The binder in this run covered a patch of strands and adjoining loops, mostly near the N-terminus of a DUF1643 domain-containing protein from Kurthia. That surface mixes hydrophobic side chains with polar and charged ones.

Target sequence: MARYPQNTFVDSIERDVIRIDGERHLLRYVLTLDNMESESEKTATVVHLHPMGAEQQYSDAMTNQMVRFLSKEDFQSISFVTLFPYHVPTATQLRELIVDPRLEEVMEKNRRFIHERLMNSDVFVLAWGDRPYYIPNRQFDEAFQYVMHLIQMWQKEKNVYVFRYSHAPSFTKNGQPDTPQKKVIEGILPIHT

Starting binder, a helical miniprotein of 63 residues: MSTYRRISQALLPVLRALLRAGAPEEVKDAVRDGIHEASDLMLEEQDEDDLTEDGARRRRRRR

This is the structural model for those sequences.
Amino acid sequence: MARYPQNTFVDSIERDVIRIDGERHLLRYVLTLDNMESESEKTATVVHLHPMGAEQQYSDAMTNQMVRFLSKEDFQSISFVTLFPYHVPTATQLRELIVDPRLEEVMEKNRRFIHERLMNSDVFVLAWGDRPYYIPNRQFDEAFQYVMHLIQMWQKEKNVYVFRYSHAPSFTKNGQPDTPQKKVIEGILPIHT
Amino acid sequence: MSTYRRISQALLPVLRALLRAGAPEEVKDAVRDGIHEASDLMLEEQDEDDLTEDGARRRRRRR
């Protein structure tokens, strides 16, 4: 659990609560932060795998590294979207929700938020990493391929980037845009070069 | 939109102006504290709404 950087504040959170078999599950579709120190009106969105700890009051270490980097690059608005919107505490719960066919409407809504952010961000950064063992191949592939399809369909390649890291490749051995967890962000690289 | 969200949104431009003007840290901290307090109250309001609706629905729909 971490605090947001001193001059970073939550602008909005698109969230929801759903009930499956009487059990409450939190969803986070979009987290948008405002960088009070910005001199520009530039906007950035990062697409990562699923919500981490960051919420209204508190952030997390991975979110803060991305926020600090993008704030130094003078972005005013910094948003986070995810391949899966489930804000749940365990890998087991995450898997159960990901494979549940009753939640397709949730995934459709999540995809609409990703689409909106792609269309309305100056910079769109891919950072979901390799598929973890607890997410089945089919659901993972469908999720990231939808994002790649949107980028191609709307011809947004010139606005899409990946992070560049100290002492680590930008892409995993499986060709996925790597996540900043346990890495130091040095910059961004366009995907179209 | 809740009153606390309106307060938070009104204070953000104030903080931005203070930062641009190089205001004393004590003044900036006071505004940051106000934003955080409004955020805490907004979150408490959301939690109460979630619990109240869930509890009421569950009690009315006993199976």

Every structure and binding outcome described here came from a predictive model, and none was measured. Each design made a few changes to the parent sequence, meaning the best one so far, and was compared with it. The starting binder could not be placed on the target with confidence.

## Design 1: positions 16, 19 and 32

Changing R to Y at position 16, L to N at position 19 and R to Y at position 32 was disfavored by the calculation. The first two sites lay in helix 1 and the third in helix 2. Neither this design nor its parent had a reliable placement, so contacts could not explain the difference.

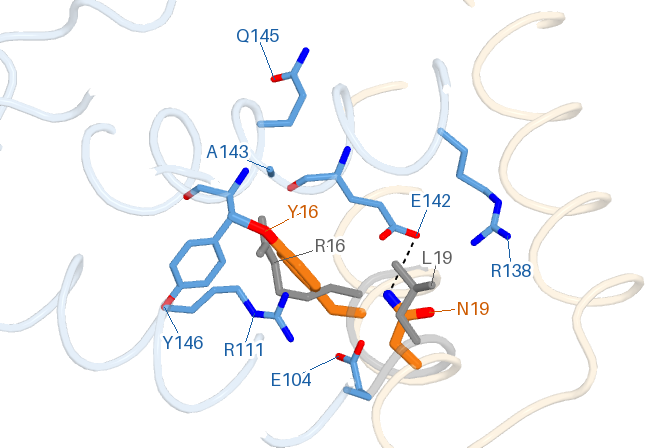
R to Y at position 16 and L to N at position 19, with the old binder laid onto the new pose near target R138, E142 and Y146 (old side chains gray, new ones orange, target residues blue). Only one of the repeated predictions is pictured each time, with dashes for its possible hydrogen bonds; some don't hold up in repeat predictions, and the text doesn't count them.

## Design 2: positions 15, 50 and 51

With L to F at position 15, D to L at position 50 and L to Y at position 51, computed binding went up sharply. The binder now had a defined pose. Its F15, in helix 1, packed against target M36. In helix 2, L50 lay on the target strand at R15, D16 and V17, while Y51 grazed target V17, R24 and L26.

Aromatic rings pair well with methionine, and replacing the aspartate may have avoided repulsion from target D16, though no change could be credited alone. This design became the parent sequence.

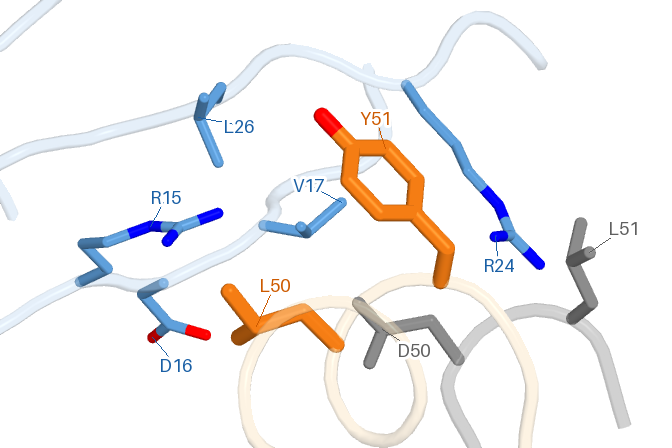
D to L at position 50 and L to Y at position 51, with target R15, D16, V17, R24 and L26.

## Design 3: positions 32, 43 and 50

The calculation strongly disfavored R to P at position 32, L to Y at position 43 and L to Y at position 50, all in helix 2. No dependable pose remained. Binder R32 had touched target Q6 and M36 and hydrogen-bonded to N7, while the leucines had covered target V10 and R15 through V17. Proline could have disrupted the helix, and the tyrosines may have been too bulky.

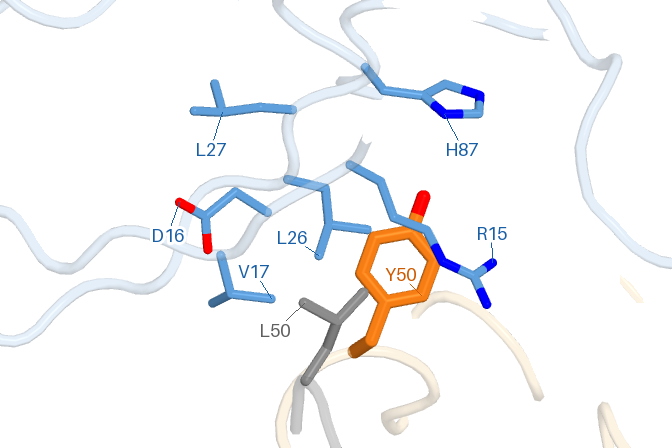
L to Y at position 50, with target R15, D16, V17 and L26.

## Design 4: positions 35 and 36

Computed binding fell steeply with I to F at position 35 and H to L at position 36, and the placement became uncertain. In the parent, binder I35 packed on target F9 and M36, and binder H36 hydrogen-bonded to the backbone of target Q6. Leucine cannot make that side-chain bond, and phenylalanine may have crowded the hydrophobic patch.

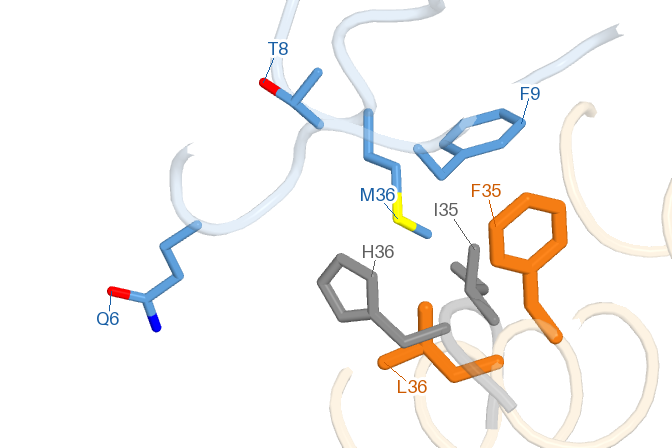
I to F at position 35 and H to L at position 36, with target Q6, F9 and M36.

## Design 5: positions 13 and 51

The pairing of P to A at position 13 and Y to F at position 51 was favored by the calculation. Without the hydroxyl, the binder's ring at 51 went from brushing the target to packing on V17 and L26. Position 13 made no lasting contact either way, but alanine may have steadied helix 1. Along that helix, R16 gained contact with target Q76 and S8 lost target F9. Both changes were carried forward.

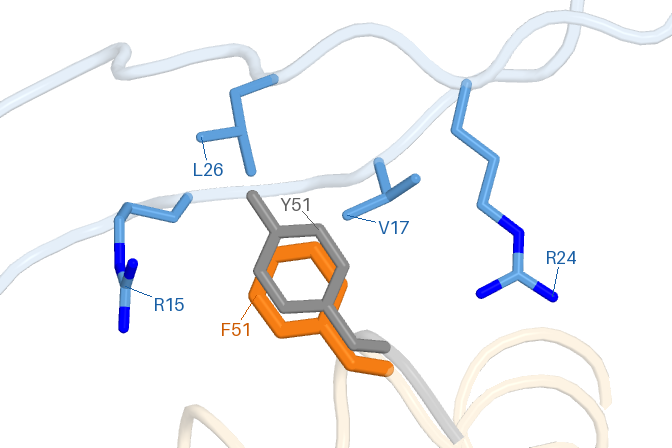
Y to F at position 51, with target R15, V17, R24 and L26.

## Design 6: positions 43 and 44

Shortening two helix 2 residues, L to V at position 43 and E to D at position 44, left computed binding about level. The valine kept target Q56 and Q57 but no longer reached V10, and either acid only skimmed Q57. New packing of binder M42 on target S12 and binder Q46 on target R15 may have compensated. The parent sequence was retained.

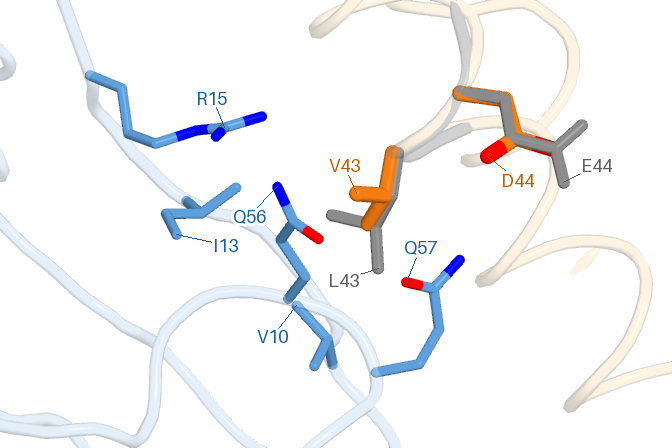
L to V at position 43 and E to D at position 44, with target V10, Q56 and Q57.

## Design 7: positions 5, 16 and 32

Three arginines were replaced, R to E at position 5, R to L at position 16 and R to N at position 32, and computed binding dropped a long way. The model no longer settled on a pose. Binder R5 had formed a salt bridge with target D11. Binder R16 had formed another with target D34 and hydrogen-bonded to the loop backbone at N35, M36 and S38. Neither glutamate nor leucine could supply that chemistry, and asparagine lacked the reach of binder R32.

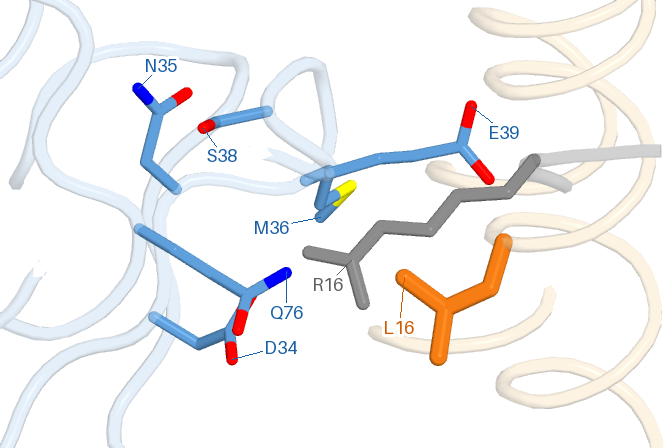
R to L at position 16, with the variant laid onto the earlier design's pose beside target D34, N35, M36 and S38.

## Design 8: positions 16 and 19

The calculation disfavored R to I at position 16 with L to V at position 19. The isoleucine merely brushed target M36, S38 and Q76, and the valine lost leucine's contact with target E37. Binder R20 also lost its salt bridge to target E39. Although binder Q9 and L12 picked up target D34, the shorter side chains apparently could not hold this acidic loop.

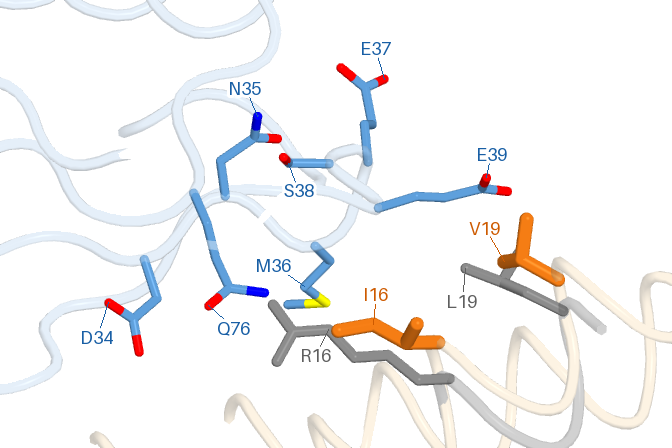
R to I at position 16 and L to V at position 19, with target D34, M36, E37 and E39.

## Design 9: positions 12 and 48

Computed binding went up with L to A at position 12 and E to F at position 48. The alanine kept target F9 but gave up M36, as did binder H36. Meanwhile binder S8 regained target F9, and binder R16 added packing on target M36 and S38. A smaller side chain may have let helix 1 settle closer. Position 48 had no persistent target contact before or after, so its role was unclear. This became the new parent sequence.

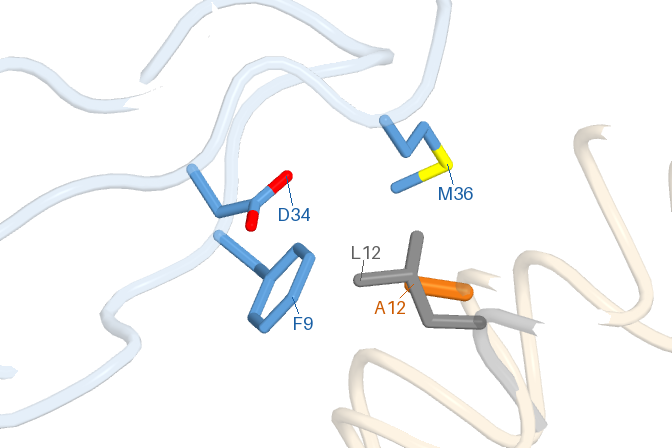
L to A at position 12, with target F9, D34 and M36.

## Design 10: positions 39 and 50

Making S to N at position 39 and L to Y at position 50 sent computed binding down sharply. The asparagine preserved serine's hydrogen bond to the backbone of target V10, but the tyrosine left target R15 and D16. Packing also disappeared between binder R5, S8 and M42 and target D11, F9 and V10, respectively. Either larger side chain might have nudged the binder off the strand.

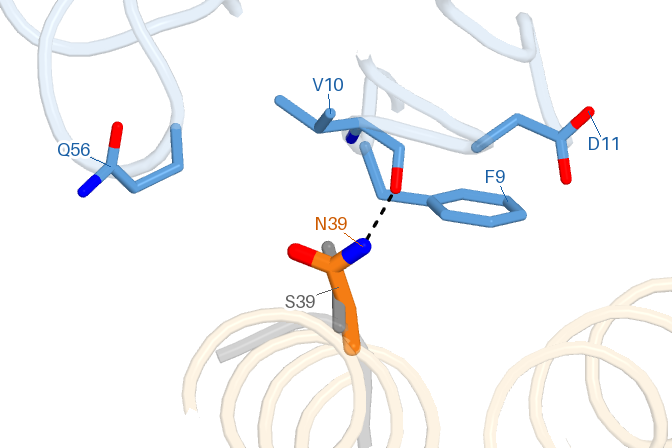
S to N at position 39, with target F9, V10 and D11.

## Design 11: positions 15, 42 and 53

Together, F to R at position 15, M to Q at position 42 and E to R at position 53 were heavily disfavored. The binder's new R15 stayed on target M36 and formed a salt bridge with E37, while R53 in helix 3 paired with target D16. However, glutamine traded methionine's packing on target V10, D11 and S12 for a hydrogen bond to the D11 backbone. Binder L19 lost target E37, and binder Q46 lost its bond to target R15. Exposed salt bridges seemed a poor exchange for hydrophobic packing.

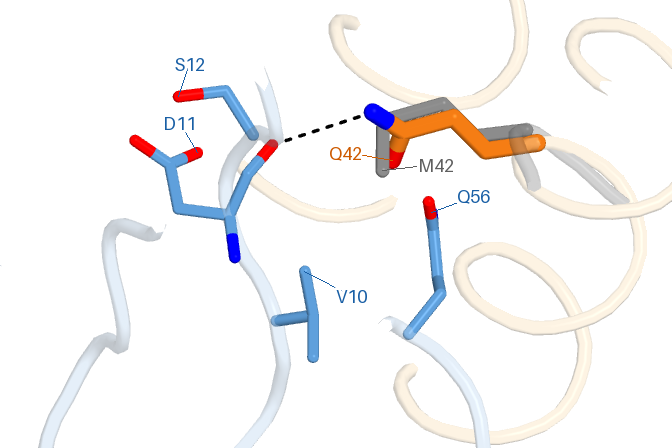
M to Q at position 42, with target V10, D11 and S12.

## Design 12: positions 35, 43 and 46

A large fall in computed binding followed I to L at position 35, L to I at position 43 and Q to L at position 46. The first two kept their target partners, with binder I43 adding Q57. Binder Q46 had hydrogen-bonded to target R15 and the I13 backbone, whereas leucine scarcely reached either. Losing those bonds was the likeliest cause, and binder F51 also slipped off target V17.

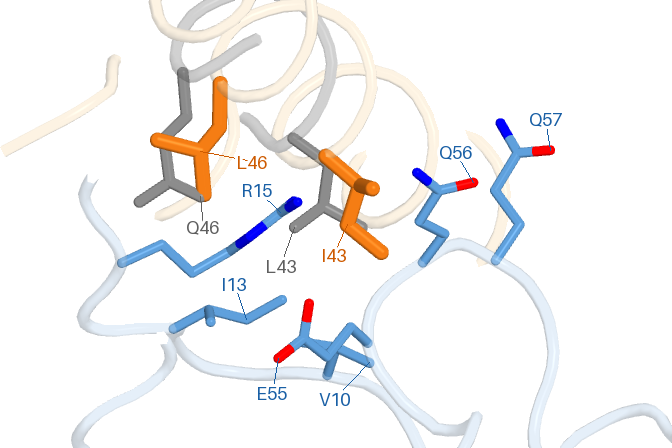
L to I at position 43 and Q to L at position 46, with target V10, I13, R15 and Q57.

## Design 13: positions 5 and 20

The calculation came out strongly against R to D at position 5 and R to I at position 20. These helix 1 arginines had formed salt bridges with target D11 and E39, respectively, and without them the pose was unreliable. Aspartate would have faced a like charge, and isoleucine offered the target's glutamate no partner.

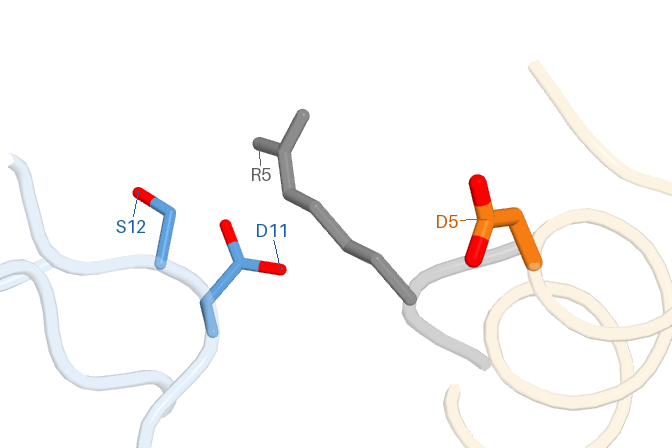
R to D at position 5, with the variant laid onto the earlier design's pose beside target D11 and S12.

## Design 14: positions 42 and 43

With M to I at position 42 and L to F at position 43, computed binding went far down. Both residues left target V10, the isoleucine moving to Q56 and the phenylalanine lying on Q56 and Q57. Binder Y4 reached target V10 instead, but binder H36 and S39 lost their hydrogen bonds to the target backbone. The branched and bulky replacements probably shifted helix 2.

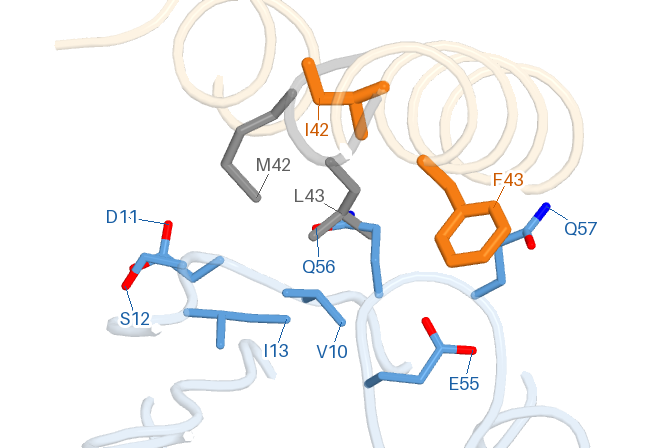
M to I at position 42 and L to F at position 43, with target V10, D11, S12, Q56 and Q57.

## Design 15: positions 9 and 32

The combination of Q to N at position 9 and R to F at position 32 was disfavored by a wide margin, leaving no trustworthy pose. Binder Q9 had hydrogen-bonded to target D11, which asparagine might have been too short to reach. Phenylalanine could not reproduce the bond from binder R32 to target N7.

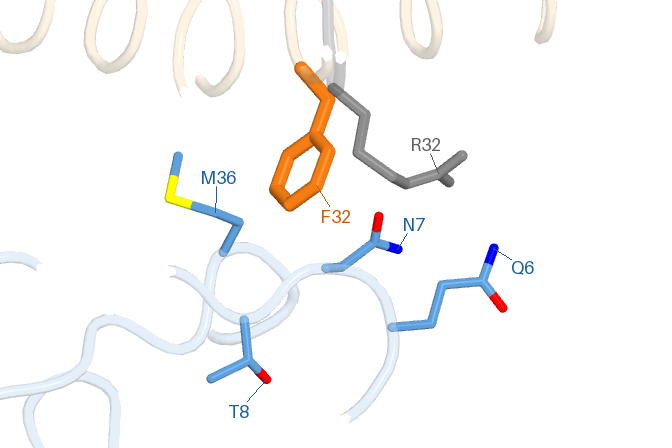
R to F at position 32, with target Q6, N7, T8 and M36.

## Design 16: positions 15, 35 and 43

Computed binding plunged after F to V at position 15, I to L at position 35 and L to D at position 43. The binder could no longer be placed confidently. Its F15 and I35 had shared target M36, and L43 had covered target V10. Shrinking and reshaping the first pair while putting a charge beside the target's valine plausibly weakened both hydrophobic patches.

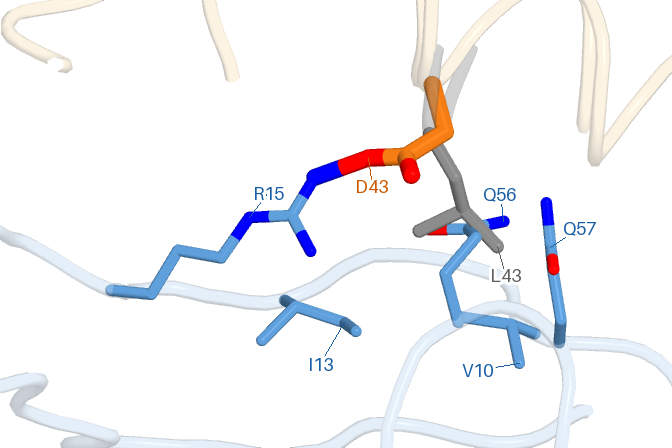
L to D at position 43, with target V10, Q56 and Q57.

## Design 17: positions 43 and 51

The calculation was essentially indifferent to L to I at position 43 with F to I at position 51. Binder I43 kept target V10 and Q56 and added Q57, which suggested that this change was not the main problem in design 12. Binder I51 lost the ring's packing on target V17, R24 and L26, and the contacts did not explain why that cost so little. The parent sequence stayed.

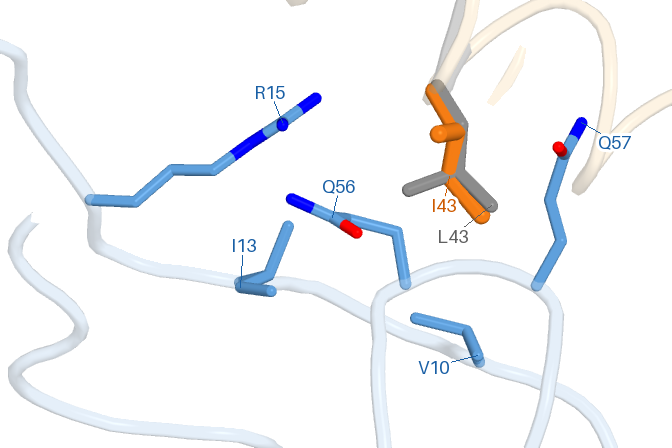
L to I at position 43, with target V10, Q56 and Q57.

## Design 18: positions 8 and 19

Changing S to T at position 8 and L to E at position 19 lowered computed binding. Threonine packed on target F9 as serine had, but glutamate put a negative charge near target E37, where leucine had rested. That repulsion probably outweighed a new hydrogen bond from binder D47 to target Q56.

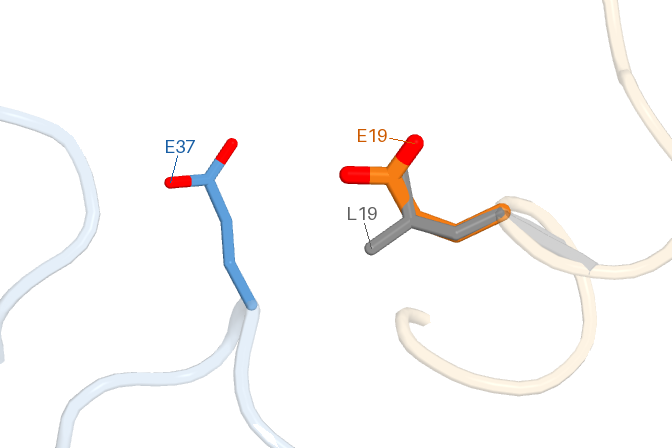
L to E at position 19, with target E37.

## What the predictions favored

Design 9 was the best overall, with a confident modelled interface and far better computed binding than the start. It carried A12, A13, F15, F48, L50 and F51.

Final binder sequence: MSTYRRISQALAAVFRALLRAGAPEEVKDAVRDGIHEASDLMLEEQDFDLFTEDGARRRRRRR

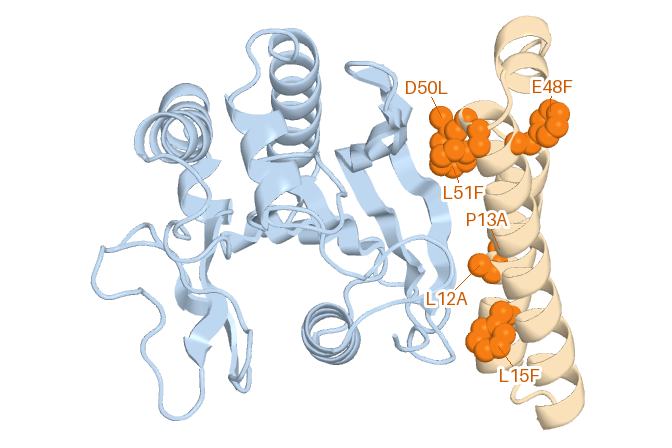
The whole final complex, with the target pale blue, the binder pale orange and side chains that differ from the start as orange spheres.

Because changes came in groups, preferences at single positions remained inferences. The predictions favored hydrophobic cover for target F9, M36 and V10, supplied by binder F15, I35, M42 and a medium aliphatic residue at 43, with small residues at 12 and 39. Farther along, they favored leucine at binder position 50, against target R15 and D16. Position 51 took phenylalanine but appeared more forgiving.

Around this packing, the predictions favored arginines at binder positions 5, 16 and 20, facing target D11, D34 and E39. They also favored hydrogen bonds from binder R32, H36, S39 and Q46 to target N7, Q6, V10 and I13, respectively, the last three through the target backbone. What they disfavored were designs that put acids at binder positions 5, 19 or 43, aromatic bulk at 35, 43 or 50, or nonpolar side chains in place of the polar anchors at 16, 32, 36 and 46.